Designing an antibody against a LytTR-type protein

The target is an HTH LytTR-type domain-containing protein from Lactiplantibacillus, or possibly one domain of it. Its site consists mostly of strands and loops, with one residue from a helix.

Target sequence: MKVRVVTDKNSTEPRLTLTIPEDFPQREQLVAALAKISLTPATLPVSQHGQAVALPLTAIMFIEATGHNVAVHTPDAVYRASDSLTAIATTLPTNFQRVSKSAVVNVQRVYSLTKTLTGNLLAFQQSPKQLYVSRRYYRPLKLILEQKESSL

Starting antibody Fv: VH: QVQLVQSGAEVKETGESLNISCKVSGNSFTDYNVSWVRQMPGNGLEWMGRIDPDDSDTNYRPSFQGHVTISADKSTSTAYLQWRSLKASDTAMYYCARKGGDVGGSVPGPDNRFIWGQGTMVTVSS VL: EIVMTQSPLTLPVTPGAPASISCRSSQSPPNPRLSNLLDWYLQKPGQSPQLLIYLASNRASGVPDRFSGSGSGTDFTLKISRVEAEDVGVYYCMQHIYTLDFGQGTRLEIK

Predicted starting complex, target first:
């Protein structure tokens, strides 16, 4: 199957054009598969001061649970999620990594991971926020962070 | 909510052995290092060393290396400071200290502070 | 070895007057994100050290707002806007990057 990409500066939405032979046997199967493609940016449903927000995953630094509250941190703000951290974690892409029983980090937002006296400390880009990593999760996280630096 | 409770005061003689304890309650014992701090009479605070209770990895200030042993028991959530042979210069107040919060605590926050034990006075007579 | 130097070592203050204590590290932090790993403690006679300020500038819970901390990197300051009788004791800075590195202590006294 040939795939042709055409860019159009005047277009406001992507279009997919399927050109197939007349009476193509797998037409319905192919159409059904293409209909499953999603082009919307991934977001997490959260709230701030009671107002619903569809928060882009790229804006998230880390998510932490304290009791029954789940806090979603960006550089400048904190949001609340209604789902449990465990439920949210199952929906997140692989750049989100567990750092403890109660926290998940977006590795793309990490500035450094440092072994300090008090523990394994994450620092973030463009924010003074910090987050501790448990010993159990330290080595897997360190490896992922080293791979990200190599790819840059 | 994290509490560090130390064993009681000790009166010992030079050459005796001693083991003092620091019991941690309120959250996971293995997630953070426990430090020991000495304060000799009339003097300031001195870090002696620390232990990671998860794997028993230790680090000592060089002046204490070989004189004391720091250890931990996961089953009782207790850190220990041990001497095989006490010196008169070991007469001091001894504190344990640890971070107070659970792992994953954002900073700044009330859980990202050190919590101290009440201290154990050790008196060594010659 | 990191040496933390406090100044002054003895600080007599008239009640109600301001006080200022400095703490200087002998070495720069390993990176700019570790430039604020410094706490301030007050040790009253017969007591364990009590946390006043953590991470250079954040007041601990229950600490009066007359206490404030500032600085980063190698130079840190604790200020008391109006000294009260209950503020008597020894003040320690403590840097906590790889070890606990204490200043020598500053004894605050009421004149």
């Amino acid at each position: 199957m040939k795939v042709r990409v055409v860019t159009d500066k005047n277009s406001t939405e992507p279009r997919l054009t399927l050109t197939i032979p007349e009476d193509f046997p797998q037409r319905e199967q192919l159409v059904a598969a293409l209909a499953k493609i999603s082009l919307t940016p991934a977001t997490l449903p959260v709230s701030q001061h009671g107002q619903a927000v569809a928060l882009p995953l790229t804006a998230i630094m880390f998510i932490e649970a304290t009791g029954h509250n789940v806090a979603v941190h960006t550089p400048d703000a904190v949001y609340r999620a209604s789902d449990s951290l465990t439920a949210i974690a199952t929906t997140l892409p692989t750049n989100f990594q567990r750092v403890s029983k109660s926290a998940v980090v977006n590795v793309q937002r990490v500035y450094s991971l440092t072994k300090t006296l008090t523990g394994n400390l994450l620092a973030f880009q463009q924010s003074p926020k910090q987050l501790y990593v448990s010993r159990r999760y330290y080595r897997p996280l360190k490896l992922i962070l080293e791979q990200k630096e190599s790819s840059l | 909510q994290v509490q560090l409770v130390q064993s009681g005061a000790e009166v010992k003689e030079t050459g005796e052995s001693l083991n003092i304890s620091c019991k941690v309650s309120g959250n996971s014992f293995t997630d953070y290092n426990v430090s020991w701090v000495r304060q000799m009479p009339g003097n300031g605070l001195e870090w002696m060393g620390r232990i990671d209770p998860d794997d028993s990895d230790t680090n000592y200030r060089p002046s204490f290396q070989g004189h004391v042993t720091i250890s931990a028991d996961k089953s009782t959530s207790t850190a220990y400071l041990q001497w095989r042979s006490l010196k008169a210069s070991d007469t001091a107040m001894y504190y344990c200290a640890r971070k107070g919060g659970d792992v994953g605590g954002s900073v700044p926050g009330p859980d990202n502070r050190f919590i101290w034990g009440q201290g154990t006075m050790v008196t060594v007579s010659s | 070895e990191i040496v933390m130097t406090q100044s002054p070592l003895t600080l007599p203050v008239t009640p109600g007057a301001p006080a200022s204590i400095s703490c200087r590290s002998s070495q720069s932090p390993p990176n700019p994100r570790l430039s604020n790993l410094l706490d301030w403690y007050l040790q009253k006679p017969g007591q364990s050290p009590q946390l006043l300020i953590y991470l250079a500038s954040n007041r601990a819970s229950g600490v009066p707002d007359r206490f404030s901390g500032s600085g980063s990197g190698t130079d840190f300051t604790l200020k008391i806007s109006r000294v009260e009788a209950e503020d008597v004791g020894v003040y320690y800075c403590m840097q906590h990057i790889y070890t606990l590195d204490f200043g020598q202590g500053t004894r605050l006294e009421i004149k």

All structures and binding outcomes here come from prediction, and none has been measured. Antibody residues are marked HC (heavy chain) or LC (light chain) and numbered sequentially along each chain; unmarked residues are the target's. Each step mutates the current lead, initially the starting antibody.

Problem 1. What happens with HC V103A and HC G104D in CDR-H3, LC N36K in CDR-L1 and LC L55V in CDR-L2?

Solution. Predicted binding is weaker, and the mutations are dropped. Originally, HC V103 rests against S100 and Y132 through S134, HC G104 pairs its backbone with Y132, and both LC residues graze Q130. Shrinking the valine may cost packing, but the variant cannot be placed reliably, so the cause is uncertain.

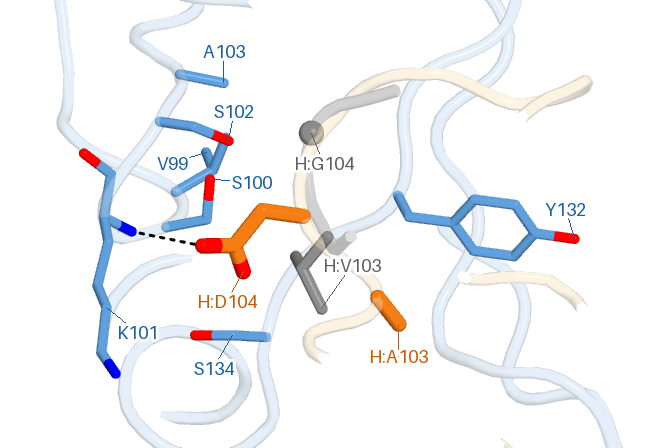
HC V103A and HC G104D near target S100, Y132 and S134, with old side chains gray, new ones orange and target residues blue. The close-ups each come from a single predicted structure, whose polar contacts are dashed; the text goes by what most predictions agree on, which may be fewer bonds.

Problem 2. How does HC K99H, at the base of CDR-H3, fare alone?

Solution. It is expected to enhance affinity and gives a new lead. Lysine lies against Y132, whereas histidine packs against L117 and hydrogen-bonds to its backbone. LC H96 gains a hydrogen bond to T118, while HC D54 loses contact with R135. A compact ring that can both pack and bond probably suits the L117 loop.

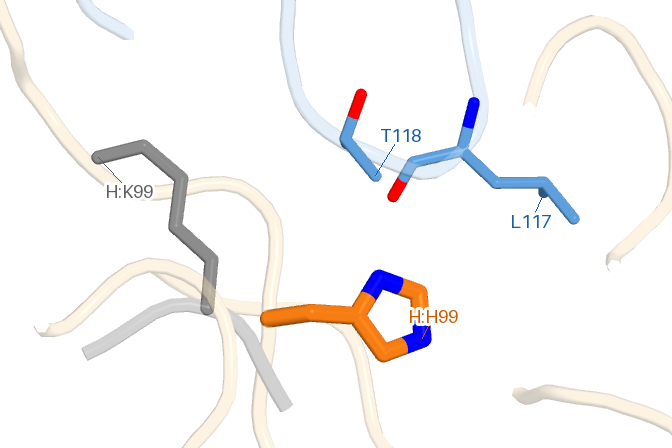
HC K99H beside target L117 and T118, with the old binder laid onto the new pose.

Problem 3. What follows from HC G100L and HC G105A in CDR-H3, plus LC L55F?

Solution. The set is predicted to impair binding severely and is discarded. HC G100 skims L117 through G119, while HC G105 and LC L55 both brush Y132. Larger residues may not fit there, though no dependable pose shows this.

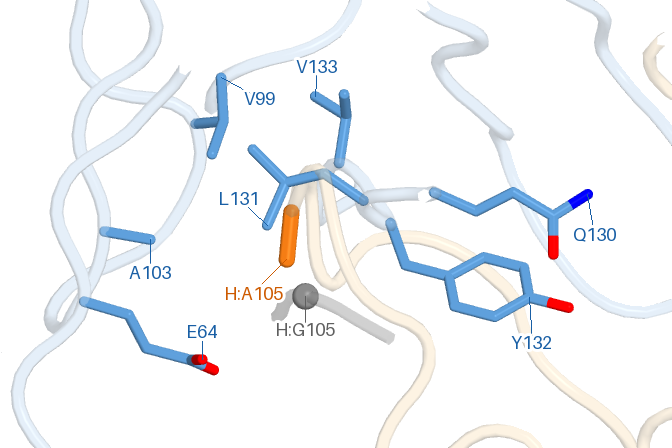
HC G105A near target E64, Q130 and Y132, with the variant laid onto the earlier design's pose.

Problem 4. What about HC N33D in CDR-H1, LC L37Y in CDR-L1, and LC Y98S and LC L100I in CDR-L3?

Solution. They are expected to reduce affinity, so the current lead stands. In the lead, HC N33 hydrogen-bonds to the L117 backbone, and the three LC residues contact L121, T114 and L117, respectively. Changed charge and shape may disturb this patch, but the new contacts are unresolved.

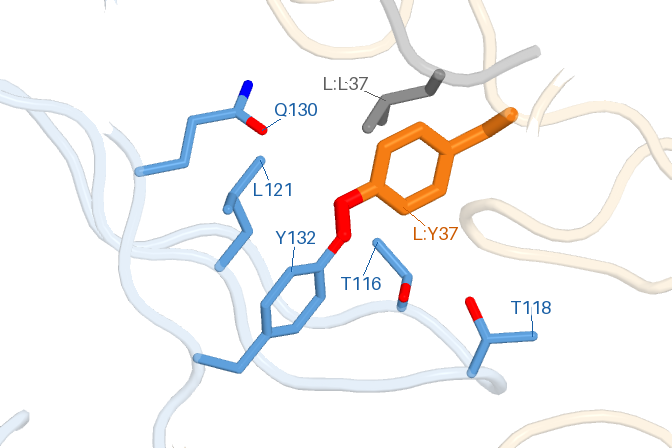
LC L37Y near target T116, T118 and L121.

Problem 5. What is the effect of HC V107A in CDR-H3 with LC R33H in CDR-L1?

Solution. Predicted binding is about the same, and neither is kept. Histidine preserves arginine's packing against Y111 and A123 and the backbone bond to Q130, but loses the hydrogen bond to F124. LC N31 also loses its bond to S112. HC position 107 goes from no stable contact to grazing E64. The lost bonds seem dispensable here.

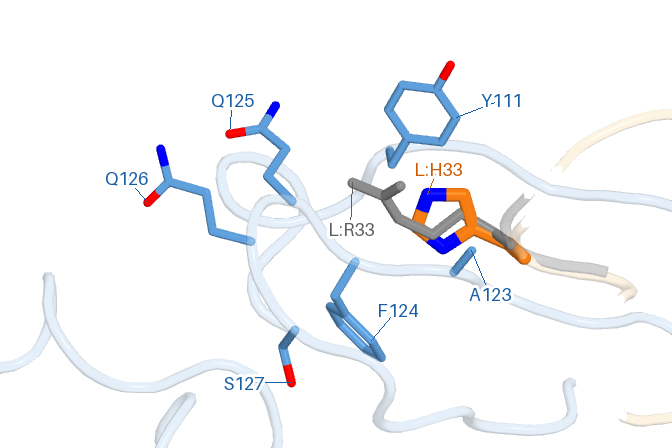
LC R33H near target Y111, A123 and F124.

Problem 6. How do HC G100P, HC P108E and HC N112F in CDR-H3 perform with LC T99S in CDR-L3?

Solution. Together they are predicted to strengthen binding, and all are carried forward. Proline turns glycine's light touch on T118 into packing, and phenylalanine reaches Y132 where asparagine has no lasting contact. HC position 108 stays unengaged, and LC position 99 still grazes L117.

HC G101 and HC D102 gain backbone bonds with T118 and R135, respectively, and HC D55 forms a salt bridge with R135. Meanwhile, CDR-H1 loses bonds to R135 and L117. Proline may stiffen CDR-H3 in a useful shape, but its contribution is not isolated.

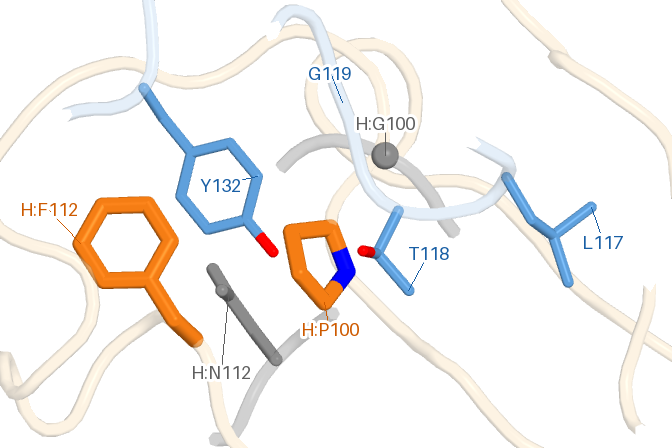
HC G100P and HC N112F near target T118 and Y132.

Problem 7. What comes of HC G101L in CDR-H3 with LC Y98V in CDR-L3?

Solution. Predicted binding is much weaker, and the pair is rejected. Leucine loses glycine's backbone bond with T118 and makes only glancing contacts, while valine reduces tyrosine's already faint ones. The HC D55 salt bridge also disappears, and new hydrogen bonds elsewhere apparently do not compensate. Close approach to T118 may require glycine.

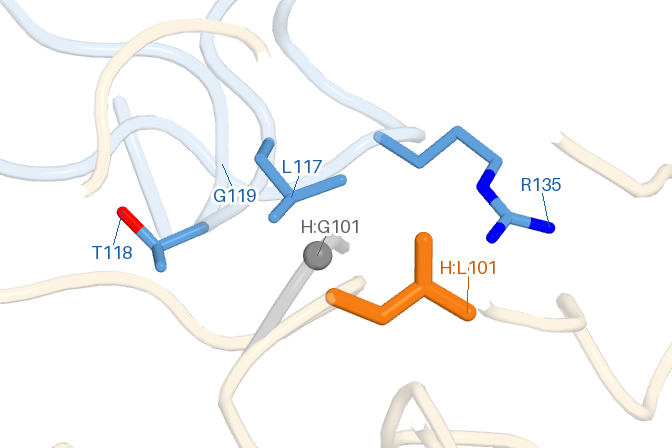
HC G101L near target T118, G119 and R135.

Problem 8. What does the reversion HC F112N do alone?

Solution. It is predicted to be helpful and joins the current lead. Asparagine now packs against Y132 as phenylalanine does, and HC V103 gains contact with that ring. HC D102 bonds to the R135 backbone through its side chain instead of its backbone, and LC H96 loses packing against T118. Phenylalanine therefore seems unnecessary for the gain in step 6.

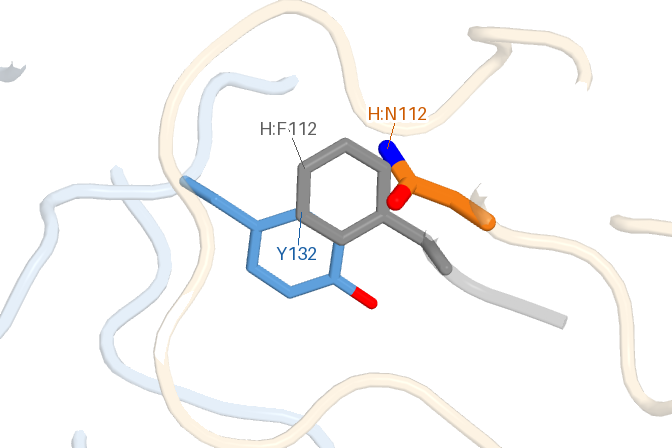
HC F112N beside target Y132.

Problem 9. How does CDR-H3 respond to HC D102N with HC V107A?

Solution. Predicted binding is stronger, and both are retained. Asparagine gives up aspartate's salt bridge but still packs against and hydrogen-bonds to R135, whose charge may already be satisfied by CDR-H2 aspartates. Alanine loses valine's contact with L121, yet keeps the backbone bond with Q130 and the packing against Q130 and Y132. These contacts do not clearly explain the gain.

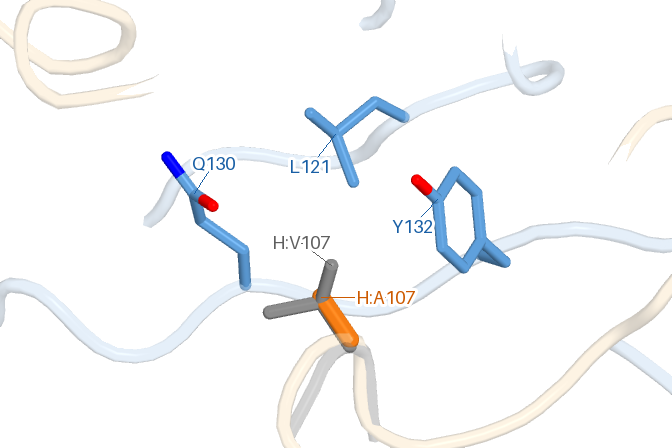
HC V107A near target L121, Q130 and Y132.

Problem 10. What results from HC D111R and HC N112F in CDR-H3, with LC N36Q in CDR-L1?

Solution. The combination is predicted to improve binding and becomes the current lead. HC position 111 has no stable contact before or after, HC position 112 stays against Y132, and glutamine loses asparagine's bond to Q130. Nearby, LC N31 gains a hydrogen bond to T114 and LC L37 meets T116, although some packing against Y132 and L121 is lost. The benefit may be indirect, and given step 8, phenylalanine cannot take the credit alone.

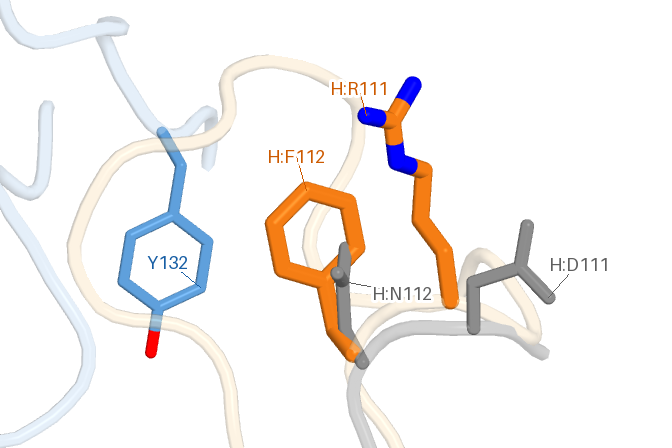
HC N112F and HC D111R, shown with target Y132.

Problem 11. What happens when HC G105A accompanies LC R33V?

Solution. The pair is expected to reduce affinity sharply and is dropped. Alanine keeps glycine's backbone bond with Y132. Valine holds A123 and Q130 but, perhaps being too short, loses Y111 and F124. Backbone bonds from HC G101 to T118 and HC N102 to R135 also vanish, suggesting that CDR-H3 shifts.

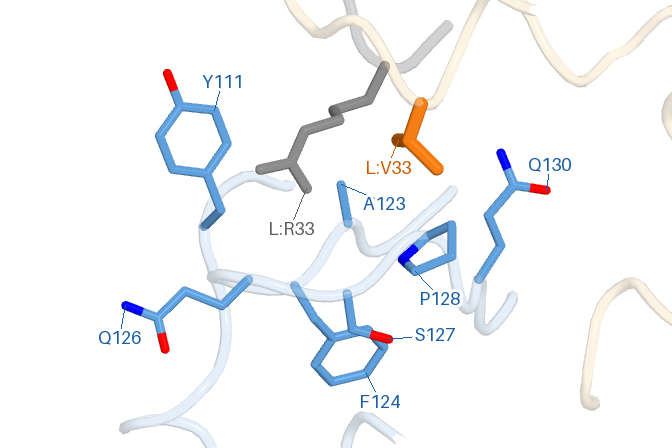
LC R33V near target Y111, A123, F124 and Q130.

Problem 12. How do HC P100Q, HC F112R and LC L37H fare together?

Solution. They are predicted to be very harmful, leaving the current lead unchanged. Glutamine packs against T118 and Y132, where the lead's proline only skims the L117 loop. Arginine trades Y132 packing for a hydrogen bond to Q130, histidine loses leucine's packing against T116 and L121, and HC G101 loses its T118 bond. Polar replacements may cover this partly hydrophobic surface poorly.

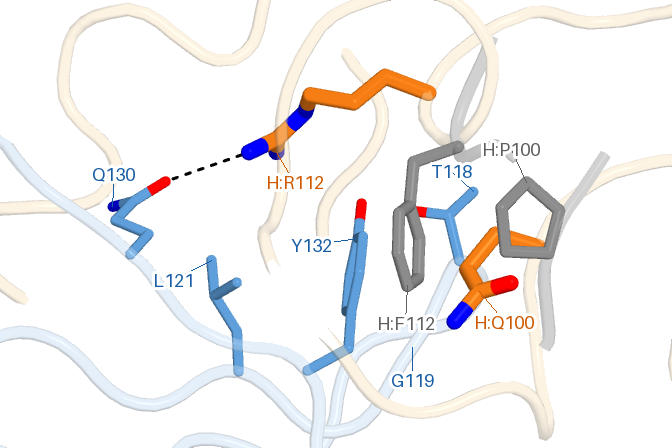
HC P100Q and HC F112R near target T118, Q130 and Y132.

Problem 13. What about HC D54G in CDR-H2, HC G104A and HC G105I in CDR-H3, and LC R33A?

Solution. Predicted binding is far weaker, and none is kept. The mutations remove an aspartate paired with R135 and the arginine reaching Y111 and F124, while adding bulk at two glycines beside Y132. Any of these could matter, since the variant's placement is uncertain.

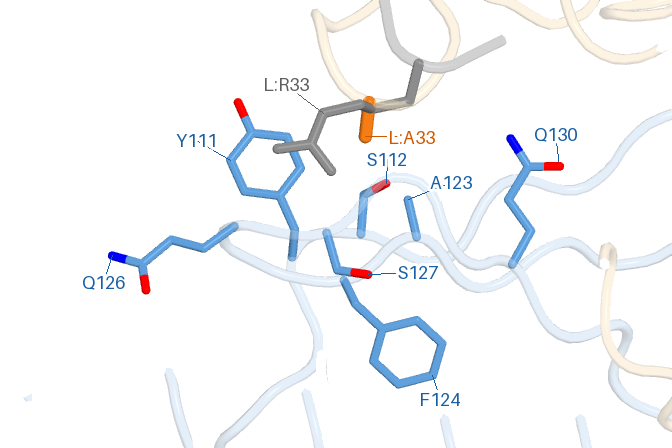
LC R33A near target Y111, A123 and F124.

Problem 14. What follows from HC D54Q and LC R33Y, with HC S106Q in CDR-H3 and LC H96L in CDR-L3?

Solution. This set is predicted to weaken binding greatly and is discarded. HC Q54 touches R135 without the salt bridge, tyrosine keeps arginine's packing but not its F124 bond, and leucine loosens histidine's contact with T118. HC Q106 preserves serine's contacts with F62 and E64. The lost charge pair may contribute, as may lost CDR-L1 contacts with T114 and T116.

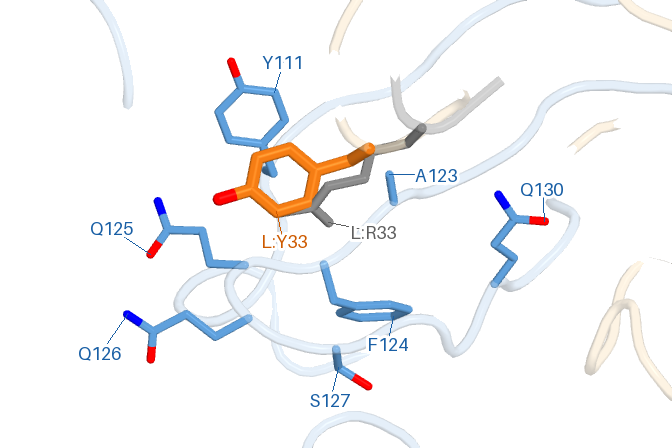
LC R33Y near target Y111, A123 and F124.

The best design is the lead from step 10, with far stronger predicted binding than the start and a confidently modelled interface. Its HC carries K99H, G100P, D102N, V107A, P108E, D111R and N112F, and its LC carries N36Q and T99S.

Final sequence: VH: QVQLVQSGAEVKETGESLNISCKVSGNSFTDYNVSWVRQMPGNGLEWMGRIDPDDSDTNYRPSFQGHVTISADKSTSTAYLQWRSLKASDTAMYYCARHPGNVGGSAEGPRFRFIWGQGTMVTVSS VL: EIVMTQSPLTLPVTPGAPASISCRSSQSPPNPRLSQLLDWYLQKPGQSPQLLIYLASNRASGVPDRFSGSGSGTDFTLKISRVEAEDVGVYYCMQHIYSLDFGQGTRLEIK

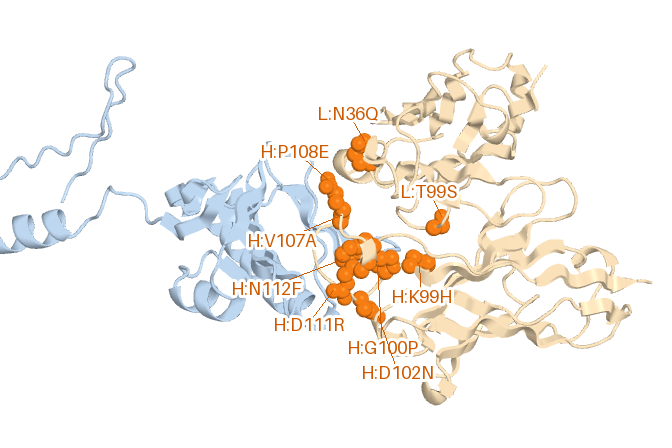
The final complex, with the target pale blue, the binder pale orange and side chains that differ from the start as orange spheres.

The predictions favor a binder that surrounds L117 and T118. Histidine at HC 99 is supported by a single mutation, with further packing from HC R50, HC F114, LC H96 and LC L100. Around R135 they favor aspartates at HC 52, 54 and 55, while neutral asparagine suffices at HC 102. Small residues, HC G101, HC G105 and HC A107, pair their backbones with T118, Y132 and Q130. LC 33 suits a side chain that reaches Y111 and A123, such as arginine or histidine, and LC 37 suits leucine against L121. Either asparagine or phenylalanine at HC 112 can cover Y132.

The predictions argue against enlarging HC G101, HC G104 or HC G105, placing leucine or glutamine at HC 100, neutralizing HC D54, or putting a ring at LC 37. Each warning comes from combined mutations, so the blame on any one position remains an inference.